# Designing a minibinder against a transposase from Bacilli

Target transposase: MLNRNFEAKKPNQKWFTDISYLNYGKGQKAYISAIIDRYDLSIVAYKVSKRNDLKLVMDTLRLALQNNDVSNTVIHSDRGFQYTSKHYKKYLDTNNVKISMS

Starting minibinder: QSSRSIQAKKFKKSLINELEKRMKKKGKKVTKKMKRKMYKMAEIFAENFPDLMAENSEDILDIMEEDLEEVEEEEEQ

Backbone model:
Amino acid sequence: MLNRNFEAKKPNQKWFTDISYLNYGKGQKAYISAIIDRYDLSIVAYKVSKRNDLKLVMDTLRLALQNNDVSNTVIHSDRGFQYTSKHYKKYLDTNNVKISMS
Amino acid sequence: QSSRSIQAKKFKKSLINELEKRMKKKGKKVTKKMKRKMYKMAEIFAENFPDLMAENSEDILDIMEEDLEEVEEEEEQ
């Protein structure tokens, strides 16, 4: 029988992360960083900030990893500057979380 | 979808209630202008991110509270 691990068959196997933004007033933006579990499309963690920076992404990651077993987790993102940063990679490498980008 | 619409209405109400609670705790009166901004912000957040529905959306409430305090400061000038 072939092992089909390209889809998430359990929680915490494959996570997506992305930043969305929302204009909610005159020149007022909010940025939402979210980590979504591909298994059930549930929100693993999210953070909201007025600034679209590395801190927003790193705070989201820390929250997600504090609350979940990530021993077999791959996290997927686009190639945004937050996700290509050395701090992002180092934190995930230190916690043995695999990185995928498109 | 009616399920998402119900969730968005519930989330909007939750954001408004929690923000009014925060202002009351600080002893701050919520003026008509502040209420209008509160409702508008809550509607936009709830309509665009209904899946973030939680009774305690602290980051969103922090942003809304900061913006309401700016309105309060402008009215007191």
């Amino acid at each position: 029988m072939l092992n089909r691990n390209f889809e998430a068959k359990k929680p915490n196997q494959k996570w997506f992360t992305d930043i969305s933004y929302l204009n909610y007033g005159k020149g007022q933006k909010a940025y939402i960083s979210a980590i979504i579990d591909r298994y059930d499309l549930s929100i693993v963690a999210y953070k909201v900030s007025k600034r679209n920076d590395l801190k927003l992404v790193m705070d989201t990651l820390r929250l997600a990893l504090q609350n979940n077993d990530v021993s077999n987790t791959v996290i997927h993102s686009d190639r945004g500057f937050q996700y290509t940063s050395k701090h992002y990679k180092k934190y995930l490498d230190t916690n043995n979380v695999k990185i995928s980008m498109s | 979808q009616s399920s998402r619409s119900i969730q968005a209405k519930k989330f909007k109400k939750s954001l408004i209630n929690e923000l009014e609670k925060r202002m009351k705790k600080k002893g701050k009166k919520v003026t008509k202008k502040m209420k209008r901004k509160m409702y508008k912000m809550a509607e936009i957040f709830a309509e665009n991110f209904p899946d973030l529905m939680a009774e305690n959306s602290e980051d969103i409430l922090d942003i809304m509270e900061e913006d309401l305090e700016e309105v309060e400061e402008e009215e007191e000038q």

All structures and binding effects described here are predicted by computation, not measured.

## F45M + F49A

Binder F45 touches target L22, Y24 and A30, and binder F49 touches target L22 and I32. What happens with methionine and alanine in their places?

The variant ranks worse than the start, which remains the working design. It cannot be placed reliably on the target, perhaps because removing both rings leaves a hydrophobic patch poorly covered.

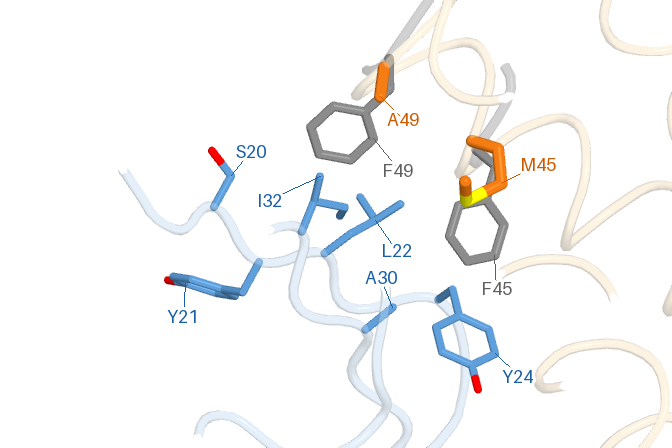
F45M + F49A overlaid on the earlier pose near target L22, Y24 and I32, with old side chains gray, new ones orange and target residues blue. Each close-up shows one of several predicted models, with close polar atoms joined by dashes; only those that persist from model to model count as bonds in the text.

## F45Y + D59E + I63L

Binder D59 forms a salt bridge with target K47 and a hydrogen bond to the V48 backbone, while binder I63 touches target Y24, V48, S49 and K50. How do conservative replacements fare here and at F45?

The calculation disfavors them, and they are dropped. The binding mode becomes uncertain, so no particular contact can be blamed.

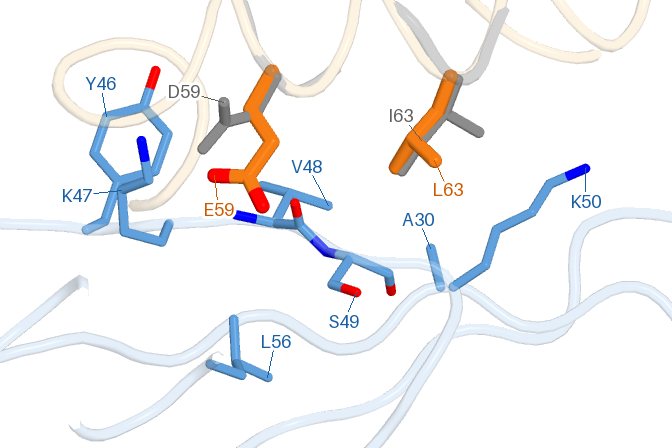
I63L and D59E overlaid on the earlier pose, beside target K47, V48 and K50.

## F45Y + D59G

What if tyrosine again replaces binder F45 over target L22, and glycine replaces binder D59 beside target K47?

Predicted affinity decreases, with no dependable pose, and the start is retained. F45Y is common to this round and the last, so its hydroxyl may suit the nonpolar patch poorly, though D59 changes both times too.

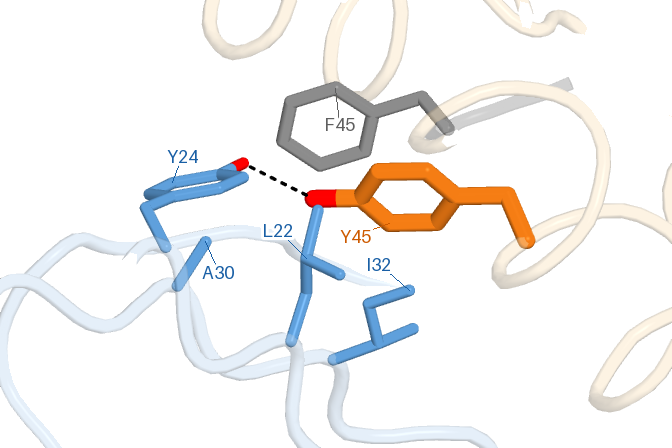
F45Y with target L22, Y24, A30 and I32.

## I44A + I63Y

Binder I44 rests on target L22 and Y24, and binder I63 lies along target Y24 and V48 to K50. What comes of shrinking one and enlarging the other?

The pair ranks far better and becomes the working design. Y63 keeps the old contacts, reaches target A30, and hydrogen-bonds to Y24 and the K29 backbone. A44 touches only L22, while binder F45 trades target Y24 and A30 for I32 and V48, and binder E55 meets target I43. The new ring plausibly fills the site more fully, but neither replacement is tested alone.

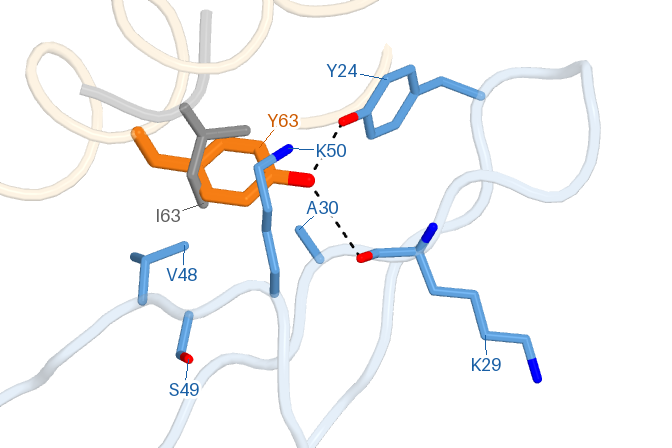
I63Y among target Y24, K29, A30, V48 and K50.

## E55F + Y63M + D67Y

Binder D67 hydrogen-bonds to target Y24 and pairs with K50. What follows when it becomes tyrosine, along with changes to binder E55, on target I43, and the newly installed Y63?

Predicted binding falls sharply, and the set is discarded. No trustworthy complex emerges; losing both the ring at 63 and a salt bridge is a possible cause.

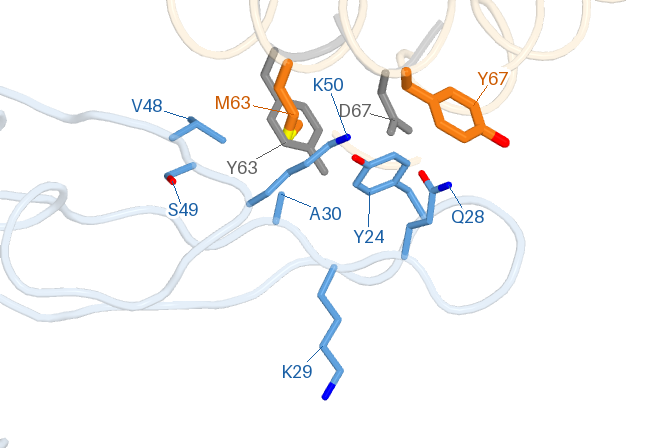
Y63M and D67Y near target Y24, V48 and K50.

## M41I + E55K

Binder M41 leans on target Y24, and binder E55 on target I43. How does a branched side chain at one combine with a charge reversal at the other?

The calculation strongly disfavors the pair, leaving the working design unchanged. Both contacts survive, and K55 adds a hydrogen bond to the I43 backbone, while binder D59 loses its bond to the target V48 backbone. These small shifts do not readily explain the drop.

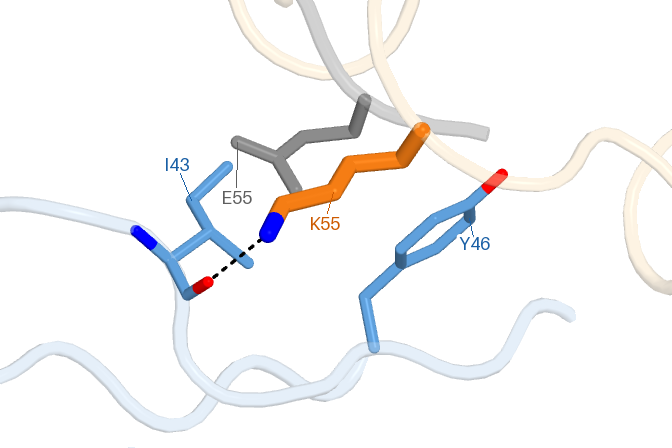
E55K beside target I43 and Y46.

## K33R + E55K + Y63F

Binder K33 has no lasting target contact, E55 touches target I43, and Y63 hydrogen-bonds to target Y24 and K29. What does replacing all three do?

The ranking is essentially unchanged, and the variant is not adopted. F63 keeps the ring's packing without its hydrogen bonds, suggesting that the ring matters more than the hydroxyl. There could be compensation, however: K55 bonds to the backbone of target I43 and V44, and binder A44 reaches target Y24.

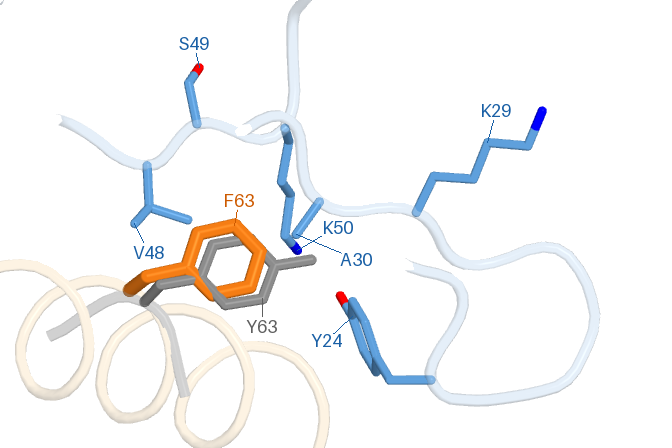
Y63F among target Y24, A30, V48 and K50.

## K33I + F45M + E55L

Binder F45 now sits against target L22, I32 and V48. What if it becomes methionine while K33, off the interface, and E55, on target I43, turn hydrophobic?

The set is predicted to diminish binding greatly and is not kept. The pose is unreliable, as it was with the previous F45M variant, so a flexible chain may be a poor substitute for this ring.

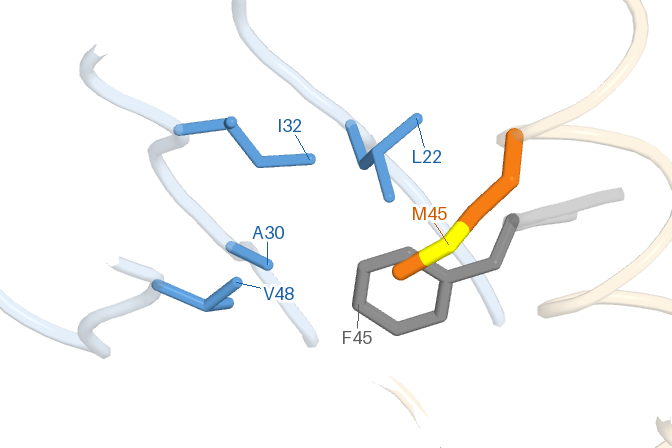
F45M with target L22, A30, I32 and V48.

## K37A + F45I + L52F

Binder K37 only grazes target Y24 and Q28, F45 covers target L22, I32 and V48, and L52 touches target I43 and Y46. How do alanine, isoleucine and phenylalanine perform there?

They rank far worse and are set aside, with no credible placement on the target. Isoleucine may underfill the site at 45, or phenylalanine may crowd the one at 52.

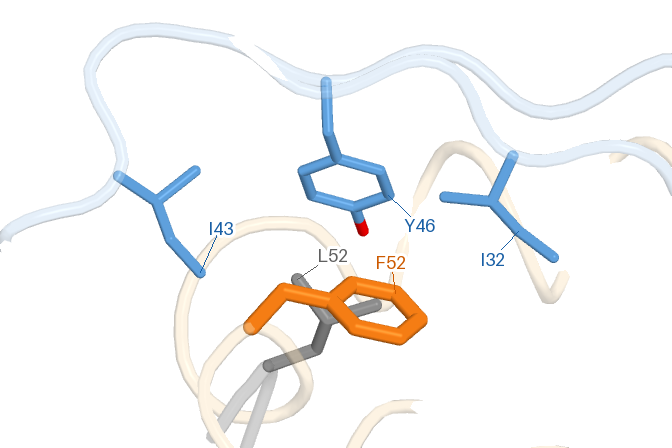
L52F overlaid on the earlier pose, near target I32, I43 and Y46.

## F45P + N56E + E70A

The backbone of binder N56 hydrogen-bonds to target Y46, and binder E70 pairs with target K50. What happens when both change and proline replaces F45?

Predicted affinity drops steeply, the pose is uncertain, and the working design stays. Proline removes the ring and probably distorts the binder's second helix, while alanine cannot form the salt bridge.

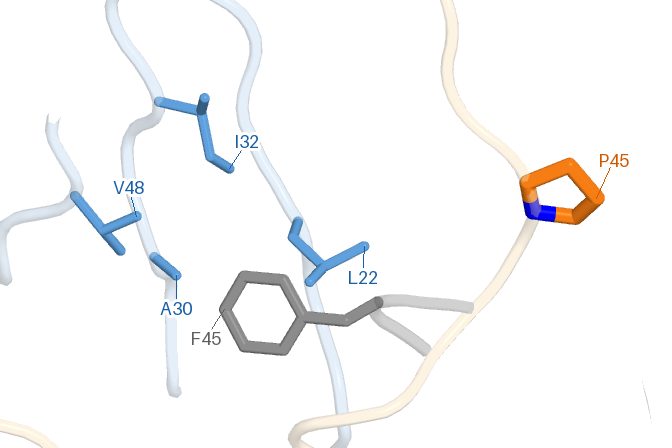
F45P overlaid on the earlier pose, facing target L22, I32 and V48.

## F45H + E55P

What is the effect of a histidine ring in place of binder F45, over target L22, I32 and V48, plus proline for binder E55, on target I43?

The calculation heavily disfavors this pair, which gives no convincing complex and is dropped. Histidine may be too polar for those neighbors, and proline may also constrain the loop.

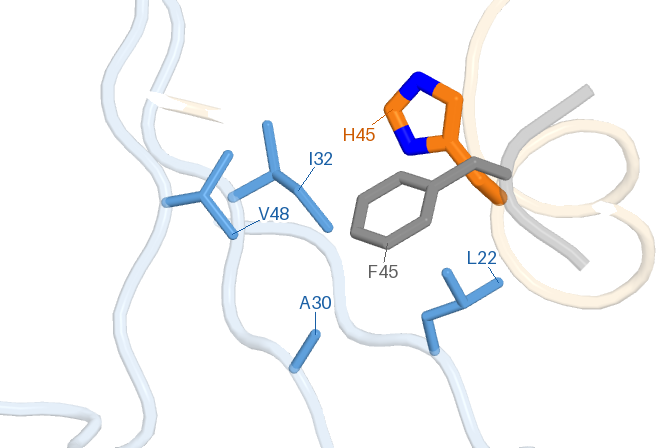
F45H overlaid on the earlier pose, facing target L22, I32 and V48.

## K37E + K40D + D59A

Binder K37 and K40 just brush target Y24, with K37 also near Q28. Binder D59 touches target Y46, pairs with K47 and bonds to the V48 backbone. What if both lysines turn acidic and D59 becomes alanine?

The trio is predicted to boost binding greatly and becomes the working design. D40 meets target G25, E37 remains marginal, and A59 touches only Y46. Binder E70 adds packing against target K50, while Y63 loses its bond to K29. The salt bridge at 59 appears dispensable here. A more negative binder may suit this lysine-rich face, but the three contributions cannot be separated.

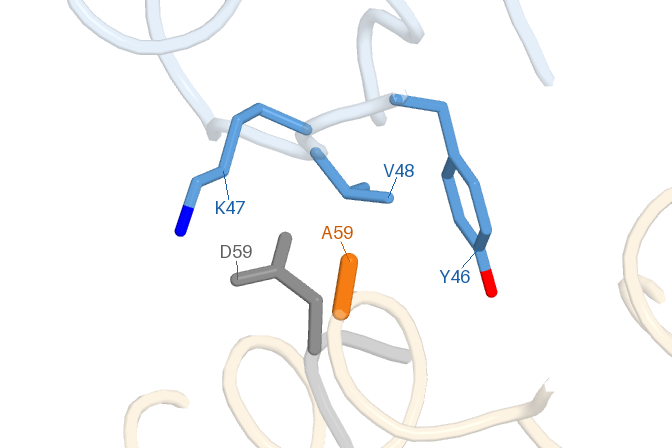
D59A beside target Y46, K47 and V48.

## L19V + N56H

Binder L19 makes no sustained target contact, and N56 bonds to target Y46 through its backbone. How do valine and histidine fare?

They rank much worse and are not carried forward. H56 keeps the backbone bond, but binder N48, F49 and E55 lose contact with target L22, S20 and I43, respectively. A shift in the loop or in the binder's own packing could be responsible.

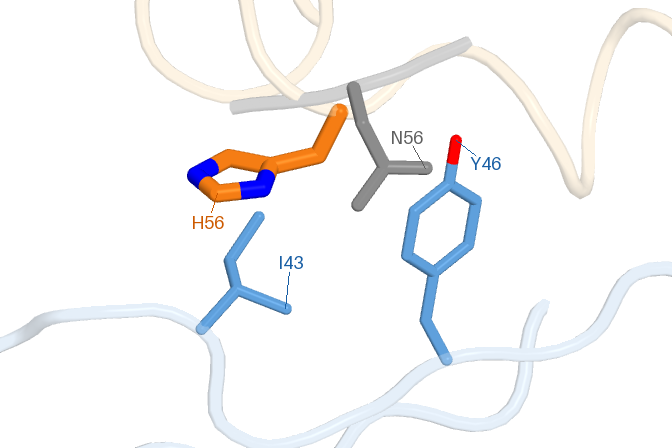
N56H near target I43 and Y46.

## M41I + E55K + N56H

What results from replacing binder M41, E55 and N56, which meet target Y24, I43 and Y46 in turn?

Predicted affinity decreases substantially, so the working design stands. I41 and H56 preserve their contacts, while K55 only skims target I43 and Y46. N56H appears in two successive large losses, suggesting that the loop prefers asparagine, although the contacts do not show why.

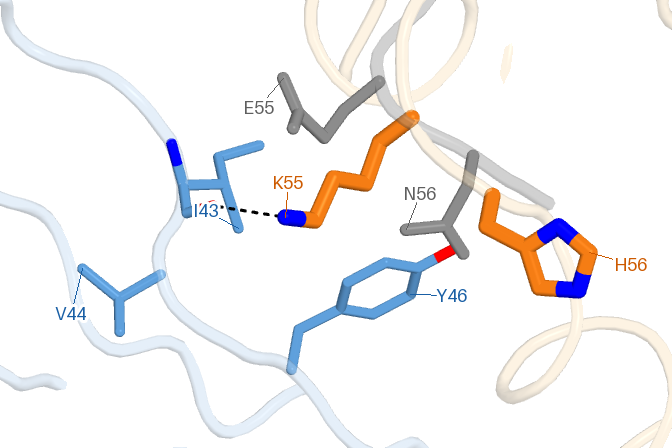
N56H and E55K near target I43, V44 and Y46.

## L19V + M41I + A54E

Binder M41 touches target Y24, whereas L19 and A54 have no regular target partner. What does this combination do?

It is favored by the calculation and becomes the working design. I41 stays on Y24, and V19 and E54 remain off the interface. Binder A59 gains target K47, while binder D67 loses its hydrogen bond to Y24. The contacts offer no clear explanation, but L19V and M41I are tolerated here, which adds to the suspicion of N56H.

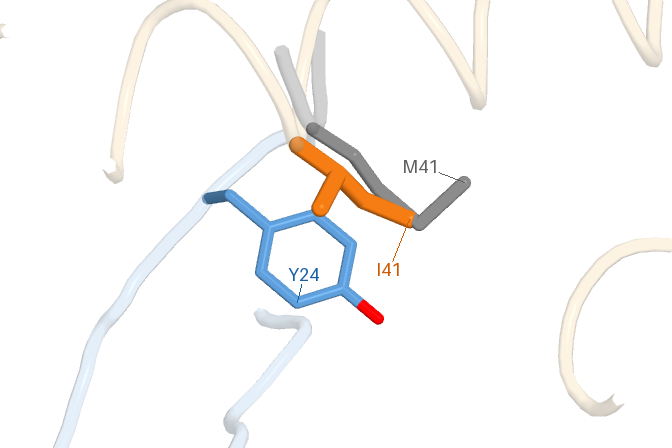
M41I against target Y24.

## D67M + E75L + E76N

Binder D67 forms a salt bridge with target K50, while E75 and E76 make no consistent contact. What if all three lose their charge?

The variant ranks far worse, lacks a reliable pose and is discarded. The missing salt bridge is a likely contributor, possibly along with the reduced negative charge overall.

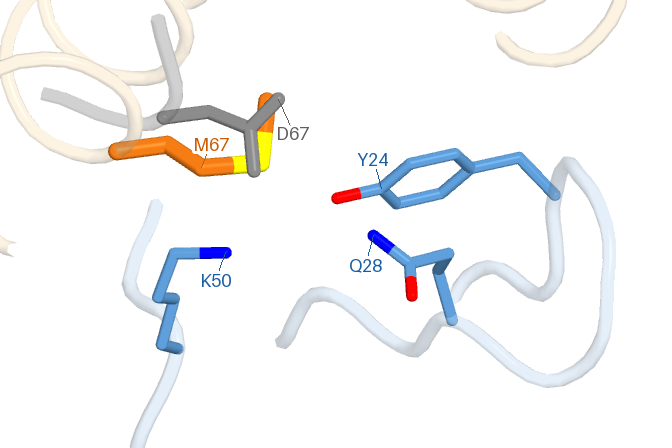
D67M overlaid on the earlier pose, near target Y24, Q28 and K50.

## A46G + F49E + E74A

Binder F49 covers target S20, L22 and I32, while binder A46 and E74 lie off the interface. How does the design respond to these replacements?

They are predicted to diminish binding and are not kept. E49 still touches L22 and I32 but loses S20, and binder L52 gains contact with target I32 and a backbone bond to Y46. A charge against hydrophobic residues is probably costly, and glycine may loosen the helix.

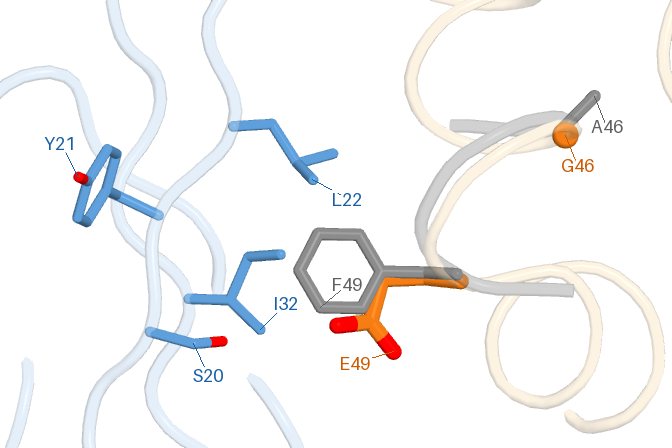
F49E and A46G with target S20, L22 and I32.

## A44K + F49L + E55D

Binder A44 touches target L22, F49 spans target S20, L22 and I32, and E55 touches target I43. What happens when the first grows and the other two shrink?

The calculation strongly disfavors the set, which yields no dependable pose and is dropped. Lysine may fit poorly beside L22, and leucine may cover less than the ring does.

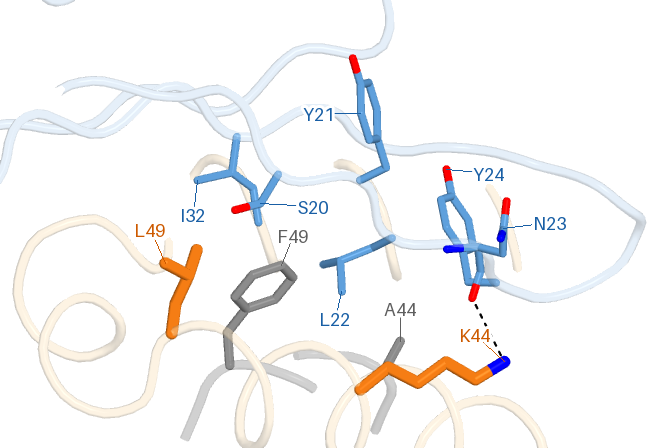
F49L and A44K near target S20, L22, Y24 and I32.

## The final design

The best design comes from the L19V + M41I + A54E round and also carries I44A + I63Y and K37E + K40D + D59A. It ranks far better than the start, and its interface is predicted with confidence.

Final sequence: QSSRSIQAKKFKKSLINEVEKRMKKKGKKVTKKMKREMYDIAEAFAENFPDLMEENSEAILDYMEEDLEEVEEEEEQ

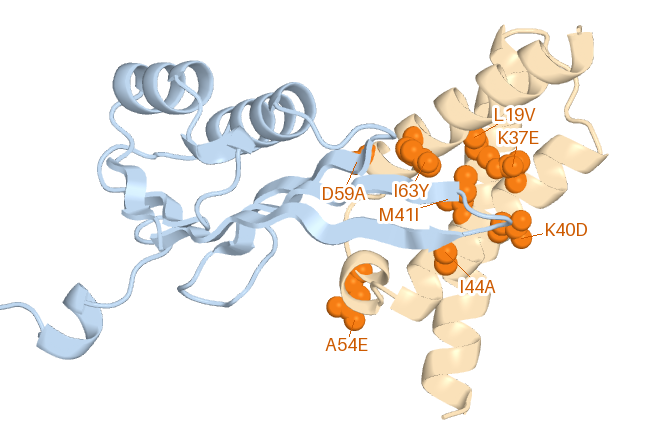
The final complex, with the target pale blue, the binder pale orange and side chains that differ from the start as orange spheres.

## What the target wants from a binder

The predictions favor hydrophobic coverage of the target's strands, though every round combines replacements, so preferences at single positions are inferences. Binder F45 and F49 cover target L22 and I32, and every variant that replaces either ranks worse. Position 63 appears to want an aromatic ring, tyrosine or possibly phenylalanine, against target Y24, A30 and V48 to K50.

Around these rings, alanine suits binder 44 and 59, and isoleucine or methionine at 41 meets target Y24. Binder L52, N56 and I60 hold target Y46. Acidic side chains at binder 67 and 70 pair with target K50, and acids at 37 and 40 accompany a large predicted gain.

The calculations argue against smaller or more polar side chains at binder 45 and 49, histidine at 56, proline in the contact helix, and removal of the acids facing target K50.